Q: The target is ribosomal RNA large subunit methyltransferase H from Nitratidesulfovibrio vulgaris.

Target sequence: MRTLRILAVGRIRTPFWQQAATHYMERIRHNCRLTETVVKDGGAALPPTARNADEGARLIAAMGPTDIVVCLDEHGRNMTSRDFAGFIERLTENATRTPCFVIGGAFGLDKSVLQRAEHKLALGPMTFPHEMARVVLLEQLYRADAILRGAPYHHD

Starting minibinder: SSFSDEQIEKIWFKFLLKQGMSPKNVKKFFAWLKKEDDRYKHMMRLFLYLYKKNGGDDDDDLDDLFS

Computed backbone of the complex, before any changes:
Amino acid sequence: MRTLRILAVGRIRTPFWQQAATHYMERIRHNCRLTETVVKDGGAALPPTARNADEGARLIAAMGPTDIVVCLDEHGRNMTSRDFAGFIERLTENATRTPCFVIGGAFGLDKSVLQRAEHKLALGPMTFPHEMARVVLLEQLYRADAILRGAPYHHD
Amino acid sequence: SSFSDEQIEKIWFKFLLKQGMSPKNVKKFFAWLKKEDDRYKHMMRLFLYLYKKNGGDDDDDLDDLFS
């Protein structure tokens, strides 16, 4: 059973996105150990740079020594679903290391967090609201798991 | 009584704009999903299910589709 970790800034507050995230997390958890760690956002009172730095410090403090840090970054590597499945397979080959997908808050990730990344991943050629980005990541993980198990995705 | 894929896509487009996505980014997202047809159909059906669950009304949205 593969172990996967998500490390994210802020809870999903929009019910639609929360329900979508739950939909994919429940399905992934049938065959994977999926954990999610949520750190507090920096709050609306801070300017974007200071907010990112505060959130970045919280993300770094939550990272474990066995984490393979994969940051979500719009300038990161864009992969097909098959390439992403192969990527997950490679990152989970060593049971002593765990891929940790890091998702920033409303203004993205601080440079200090990006400097910790072993990998940078883009979720397609566009940007998303941060709550939706979490759902899109979960969909990609669900599809990767299905590909690796040789299971049908749902209908097709 | 069931919606076509094009009708659901229009509702989904309007929803995503309300979520803060630009029209350009929504079009890119749909094009990206359509590269894998089973993925596009799965997410579109999930969207419709959740949209209805959260109070979306088929009659109101149908009026918007045909306006």
């Amino acid at each position: 059973m593969r172990t996967l970790r998500i490390l994210a800034v802020g809870r999903i507050r929009t019910p639609f996105w929360q329900q979508a995230a739950t939909h994919y997390m429940e399905r992934i958890r049938h065959n994977c150990r999926l954990t999610e760690t949520v750190v507090k956002d920096g709050g609306a009172a801070l300017p974007p740079t200071a907010r990112n730095a505060d959130e970045g410090a919280r993300l770094i403090a939550a990272m474990g020594p066995t984490d393979i840090v994969v940051c979500l970054d719009e300038h990161g590597r864009n992969m097909t679903s098959r390439d992403f499945a192969g990527f997950i397979e490679r990152l989970t080959e060593n049971a002593t290391r765990t891929p940790c997908f890091v998702i920033g808050g409303a203004f993205g990730l601080d440079k200090s967090v990006l400097q910790r990344a072993e990998h940078k991943l883009a979720l397609g050629p566009m940007t998303f609201p941060h709550e939706m980005a979490r759902v899109v990541l979960l969909e990609q993980l669900y599809r990767a798991d299905a590909i690796l198990r040789g299971a049908p995705y749902h209908h097709d | 009584s069931s919606f076509s894929d094009e009708q659901i896509e229009k509702i989904w487009f309007k929803f995503l704009l309300k979520q803060g996505m630009s029209p350009k980014n929504v079009k890119k997202f749909f094009a990206w999903l359509k590269k894998e047809d089973d993925r596009y159909k799965h997410m579109m059906r999930l969207f419709l299910y959740l949209y209805k669950k959260n109070g979306g009304d088929d009659d109101d949205d149908l009026d918007d589709l045909f306006s």

A: All structures and binding outcomes here are computed predictions, not measurements.

Q: What does L16K/F29Y/F47K do? Binder L16 touches target W17 and M132, F29 touches target M126, F128 and M132, and F47 touches target F16.

A: It is expected to hurt badly, and no reliable complex emerges. Putting lysines against a hydrophobic surface is probably costly.

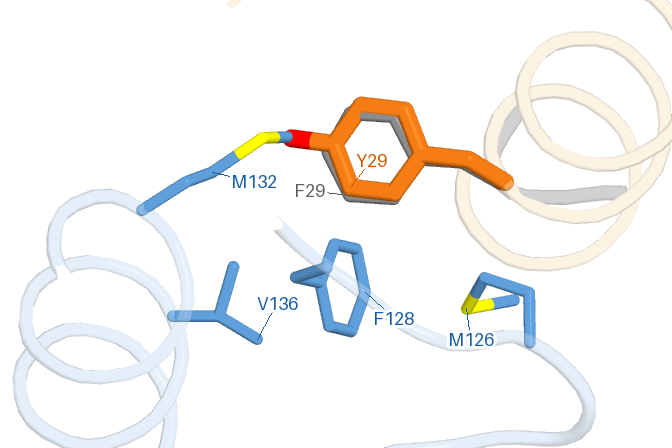
F29Y overlaid on the earlier pose near target M126, F128 and M132, with the old side chain gray, the new orange and target residues blue. Here and below, any dashes link polar atoms that lie close in one sampled model; the text follows the consensus of the predictions, so the two can differ.

Q: And N25L/F29I/H42F? Besides F29, this changes N25, which touches target M126 and hydrogen-bonds to T127, and H42, against target Y24 and Y153.

A: Computed binding goes down sharply. I29 keeps its partners, but L25 loses target T127 and F42 loses Y24. Removing polar groups may contribute.

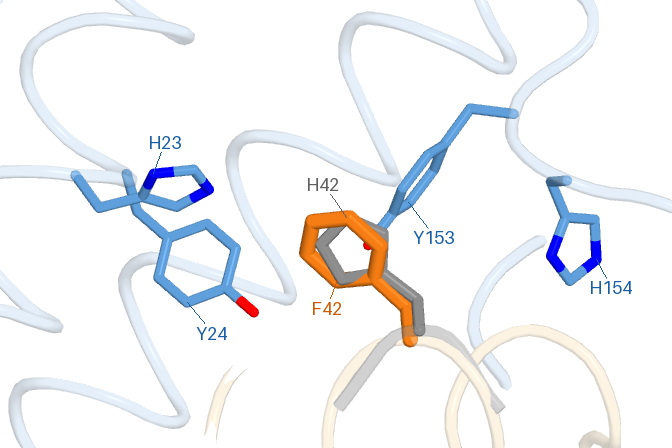
H42F near target Y24 and Y153.

Q: What about V26A, at a helix 2 position with no stable target contact?

A: It is predicted to be harmless, probably because alanine also stays off the target. It is not kept.

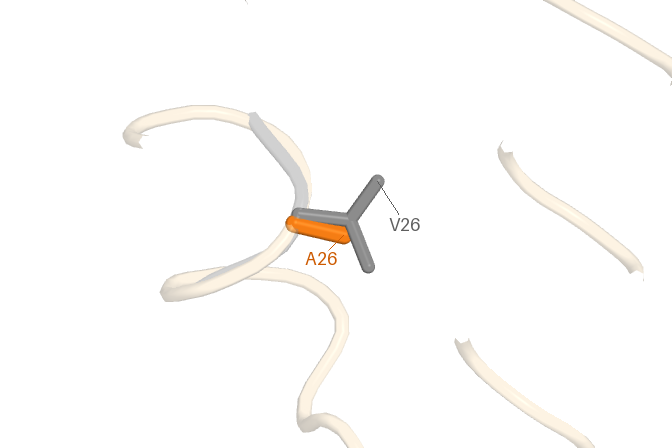
V26A, with no target residue nearby.

Q: N25D/H42D/Y49E puts acids beside target M126 and T127, beside Y24 and Y153, and at a noncontacting site. What happens?

A: Computed binding goes up, making this the working design. D25 touches target M126, D42 touches Y153 and H154, and binder K28 gains target P125. Aspartate may suit the target's histidine-bearing tail, but no single mutation can be credited.

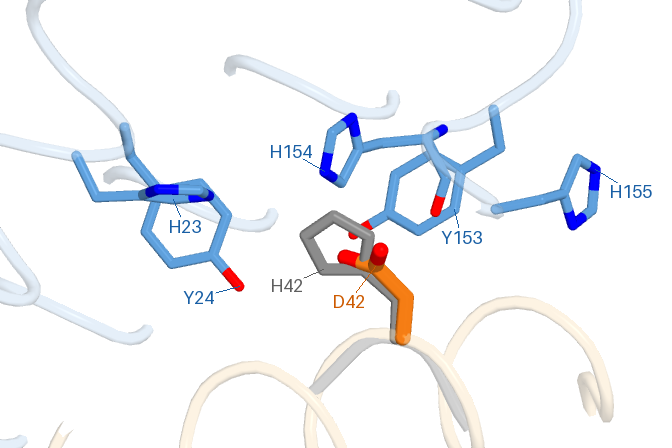
H42D near target Y24, Y153 and H154.

Q: How does K28D/E36R/N54H fare? K28 touches target P125 and M126, E36 bonds with target S81 and R143, and N54 hydrogen-bonds to target Q19.

A: It is predicted to be very harmful. H54 keeps its bond, but D28 loses P125. R36 takes target E139 from binder R39 and sits near R143, probably replacing attraction with repulsion.

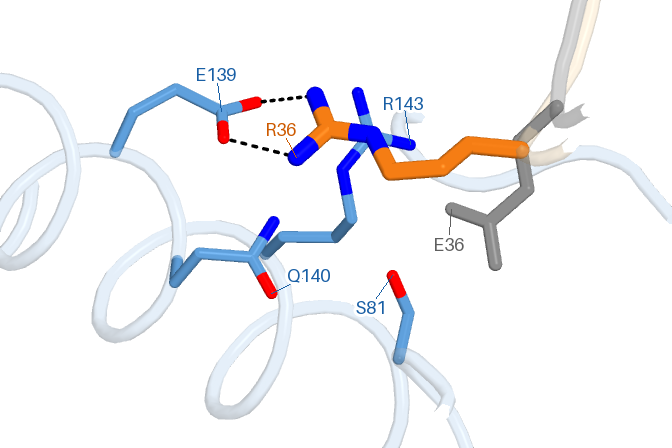
E36R near target S81, E139 and R143.

Q: And Q7E/Q19S/W32S? Q7 has no lasting contact, binder Q19 hydrogen-bonds to target W17, and W32 covers target G124, P125, M126, V136 and Q140.

A: Computed binding goes down steeply, and the binder shifts. S19 loses the hydrogen bond, while S32 only grazes P125 and M126. Serine seems too small to replace the broad tryptophan ring.

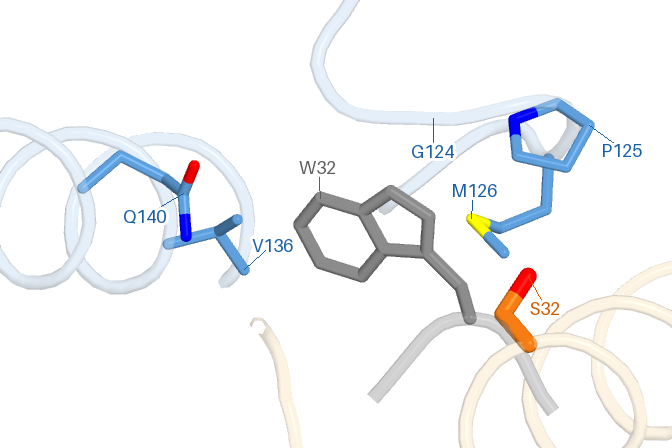
W32S near target P125, M126 and V136.

Q: What of W32I/D38W/M43R? Along with that tryptophan, it replaces D38, which salt-bridges target R143 and touches H155, and M43, against target E139.

A: It is expected to hurt severely. With no dependable pose, lost ring packing and a lost charge pair are only plausible explanations.

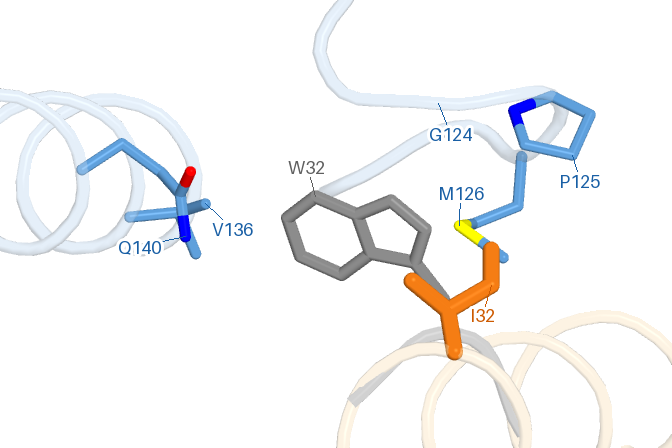
W32I near target P125, M126 and V136.

Q: In L17V/D37P/R39M, only R39 has steady contacts: it hydrogen-bonds to target S81, salt-bridges E139 and lies against the like-charged R143. What follows?

A: Computed binding is about unchanged, and the mutations are not kept. M39 still touches E139 and R143, though binder E36 and D38 lose their salt bridges. Less repulsion may offset the lost attractions.

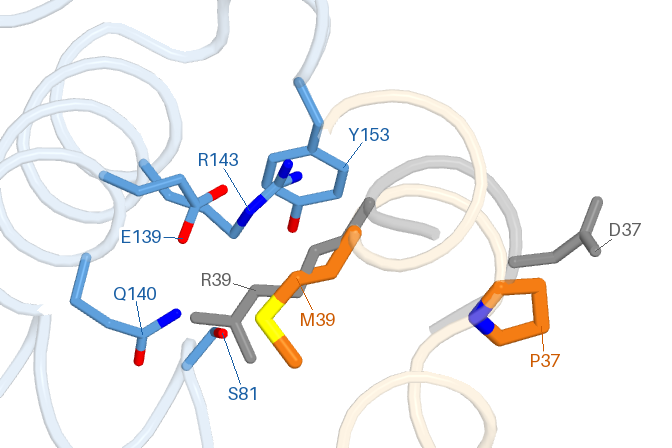
R39M/D37P near target S81, E139 and R143.

Q: And L16I/D42I/R45K? L16 touches target W17 and M132, D42 touches target Y153 and H154, and R45 brushes target H155.

A: This is predicted to be harmful. I16 loses W17, K45 has no stable contact, and I42 keeps both partners. Altered branching at 16 or lost charge at 42 could be responsible.

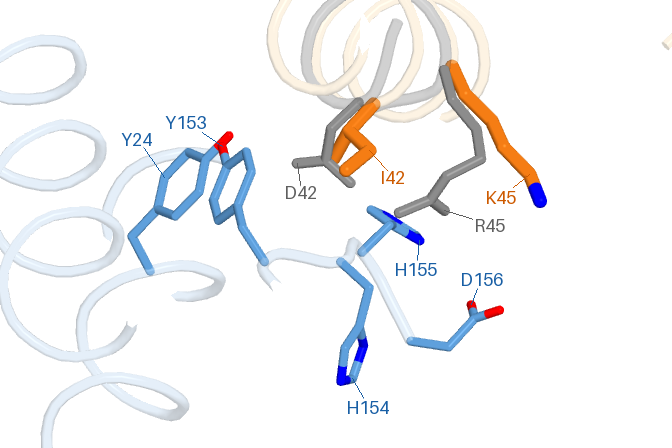
D42I/R45K near target Y153, H154 and H155.

Q: F29K/R39K/D42Q changes the ring against target M126, F128 and M132, the arginine paired with E139, and the acid beside Y153. What is predicted?

A: Computed binding goes far down, with no trustworthy pose. Burying K29 in a hydrophobic patch is the likeliest cause, though its effect is not isolated.

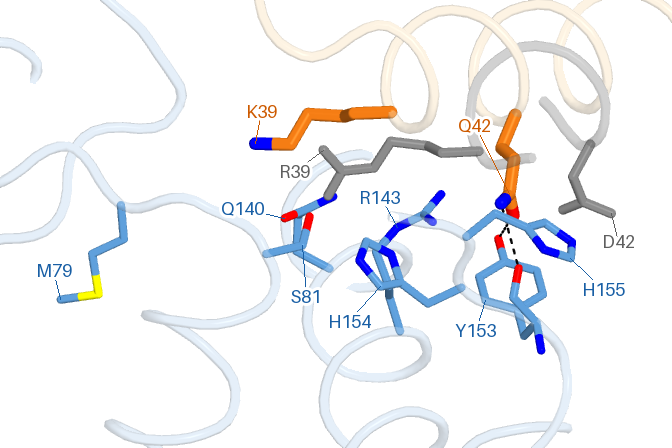
R39K/D42Q near target S81, R143 and Y153.

Q: What about D25E/R39F/L46F? D25 touches target M126, R39 bonds with target S81 and E139, and L46 rests on target H23 and Y24.

A: It is expected to hurt. F46 adds target A20, but E25 only skims M126 and T127. F39 touches E139 and R143, while binder E36 and D38 lose their salt bridges. Since the design with R39M tolerates those losses, added bulk may matter more.

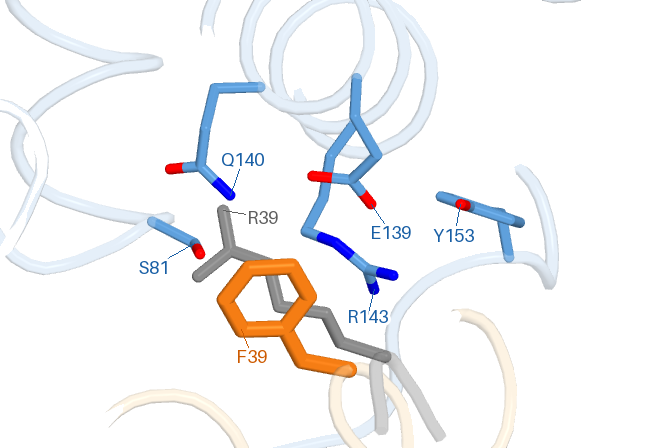
R39F near target E139 and R143.

Q: And F15N/K28H/E36D? Binder F15 lies on target F16 and W17, K28 meets target P125 and M126, and E36 bonds with target S81 and R143.

A: It is predicted to be strongly harmful. N15 loses both aromatic partners, H28 keeps only M126, and D36 retains R143 but loses S81. Lost ring packing and a shorter reach probably contribute.

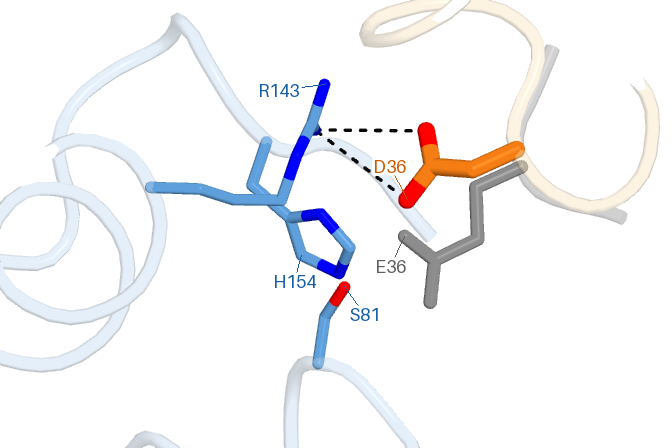
E36D near target S81 and R143.

Q: Does M44S matter? This helix 3 methionine has no persistent target contact.

A: It is predicted to be harmless and is not carried forward. S44 makes no steady contact either, so the interface probably needs little here.

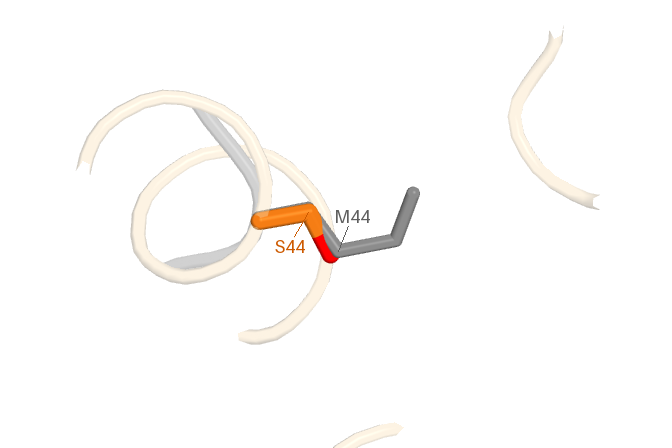
M44S, with no target residue nearby.

Q: W12L/V26A/D58S changes helix 1, helix 2 and a loop, all at sites without stable target contacts. How does it fare?

A: It is expected to help and becomes the working design. The new residues stay off the target. Binder D25 gains target T127, F47 gains target W17, and K28 trades packing for a hydrogen bond to target P125's backbone. Meanwhile, F15 loses target W17 and W32 loses target G124. The benefit may be indirect, and V26A alone is neutral in the starting design.

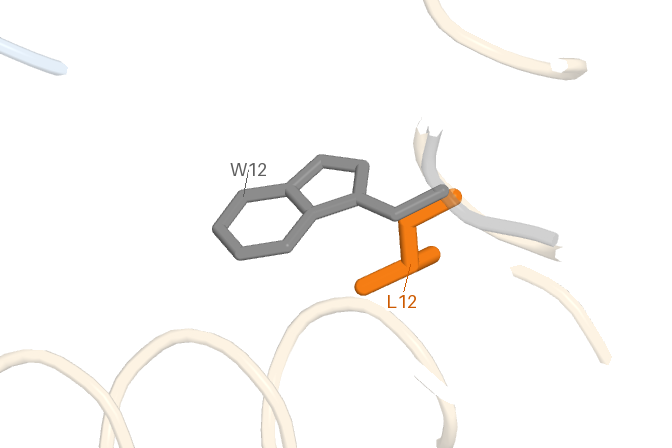
W12L, with no target residue nearby.

Q: And D57P, at a loop position with no lasting target contact?

A: Computed binding goes up, so it joins the working design. P57 has no steady partner, but binder W32, D38 and Y51 gain target G124, Y153 and F16, respectively. Proline may stiffen the loop and help position helix 3.

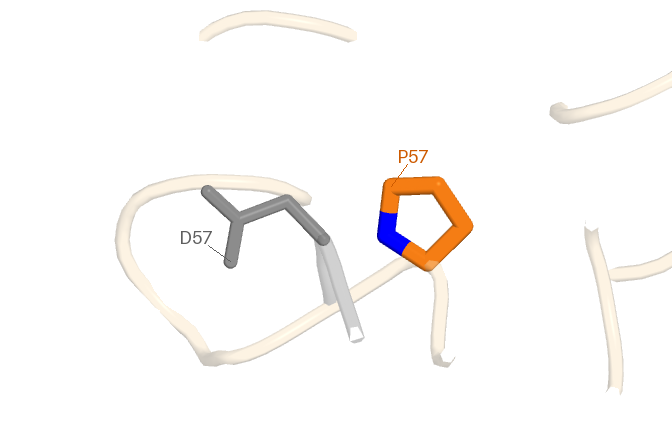
D57P, with no target residue nearby.

Q: What does D25N/A26V/F30L do? D25 touches target M126 and T127, while the other two lack stable contacts.

A: It is predicted to be harmful. N25 keeps M126 and hydrogen-bonds to T127, yet binder D42 loses target Y153. These contacts do not clearly explain the decline.

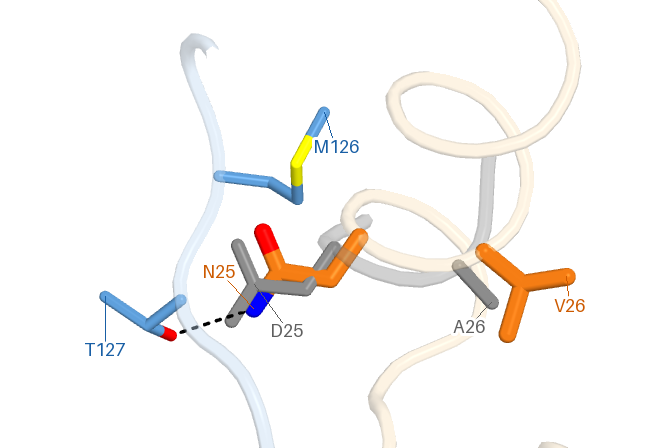
D25N/A26V near target M126 and T127.

Q: How about D38S/L46Y/L50Y? D38 meets target R143 and Y153, L46 meets target H23 and Y24, and L50 meets target F16, Q19 and A20.

A: Computed binding goes down greatly, and the binder moves. S38 swaps its salt bridge for hydrogen bonds, Y46 leaves Y24 and bonds to target Q19, and Y50 keeps only that glutamine. The tyrosines may be too bulky for this target helix.

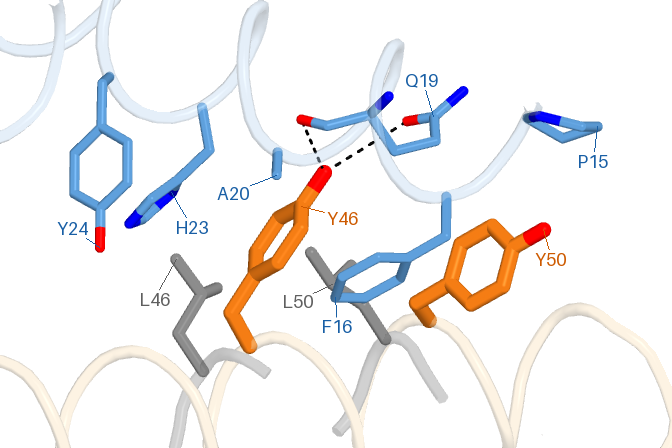
L46Y/L50Y near target F16, Q19, H23 and Y24.

Q: And L16H/E36W/R39N? L16 touches target W17 and M132, E36 bonds with target S81 and R143, and R39 now bonds with target E139 and Q140.

A: It is expected to hurt greatly. H16 keeps only M132, W36 moves to target T80, and N39 turns to target Y153. Binder D37 replaces D38 as R143's partner. Disruption of this polar network probably contributes.

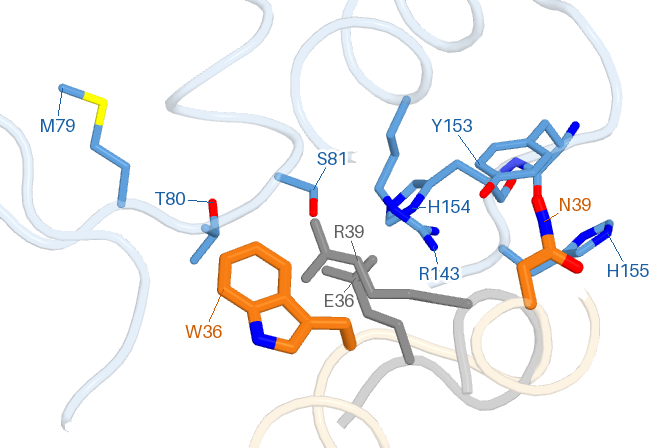
R39N/E36W near target T80, R143 and Y153.

Q: What about K27D/E36D/F66L? Only E36 steadily contacts the target, at S81 and R143.

A: Computed binding goes down. D36 again keeps R143 but loses S81, binder D38 loses its salt bridge, and W32 loses target G124 and V136. Aspartate seems too short here, although E36D never appears alone.

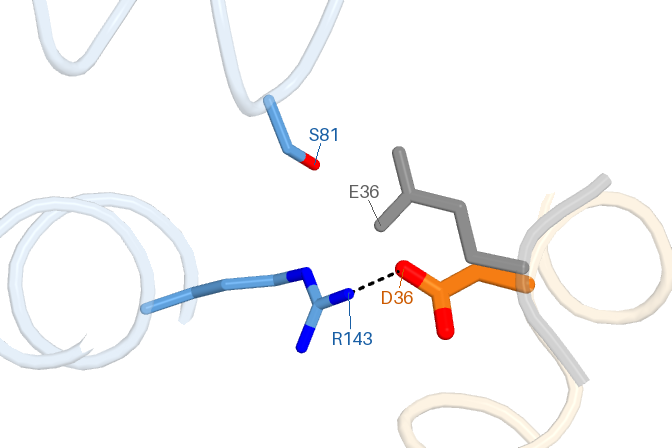
E36D beside target S81 and R143.

Q: Which design is best overall?

A: The one carrying W12L/N25D/V26A/H42D/Y49E/D57P/D58S. Its interface is confidently modelled, and its predicted binding is far better than at the start.

Sequence: SSFSDEQIEKILFKFLLKQGMSPKDAKKFFAWLKKEDDRYKDMMRLFLELYKKNGGPSDDDLDDLFS

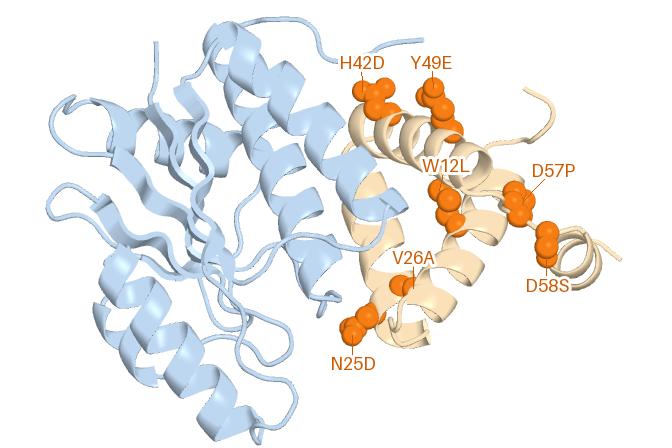
The final complex, with the target pale blue, the binder pale orange and changed side chains as orange spheres.

Q: What does this target want from a binder?

A: The predictions favor a hydrophobic center. Binder F15, L16, F47 and Y51 cover target F16 and W17, while binder M21, F29 and the large W32 ring cover the patch around target M126, F128 and M132. Leucines at binder 46 and 50 fit the helix bearing target A20 and Y24.

Around that center, they favor acids: binder E36 reaching target S81 and R143, D38 pairing with R143, and probably aspartates at 25 and 42. Binder Q19 and N54 supply hydrogen bonds, and position 39 appears to accept arginine or methionine. Away from the interface, proline at 57 is expected to help.

Although mostly based on combined mutations, the predictions argue against charging the hydrophobic center, shrinking binder F15 or W32, enlarging L46 and L50, and shortening E36 or reversing its charge.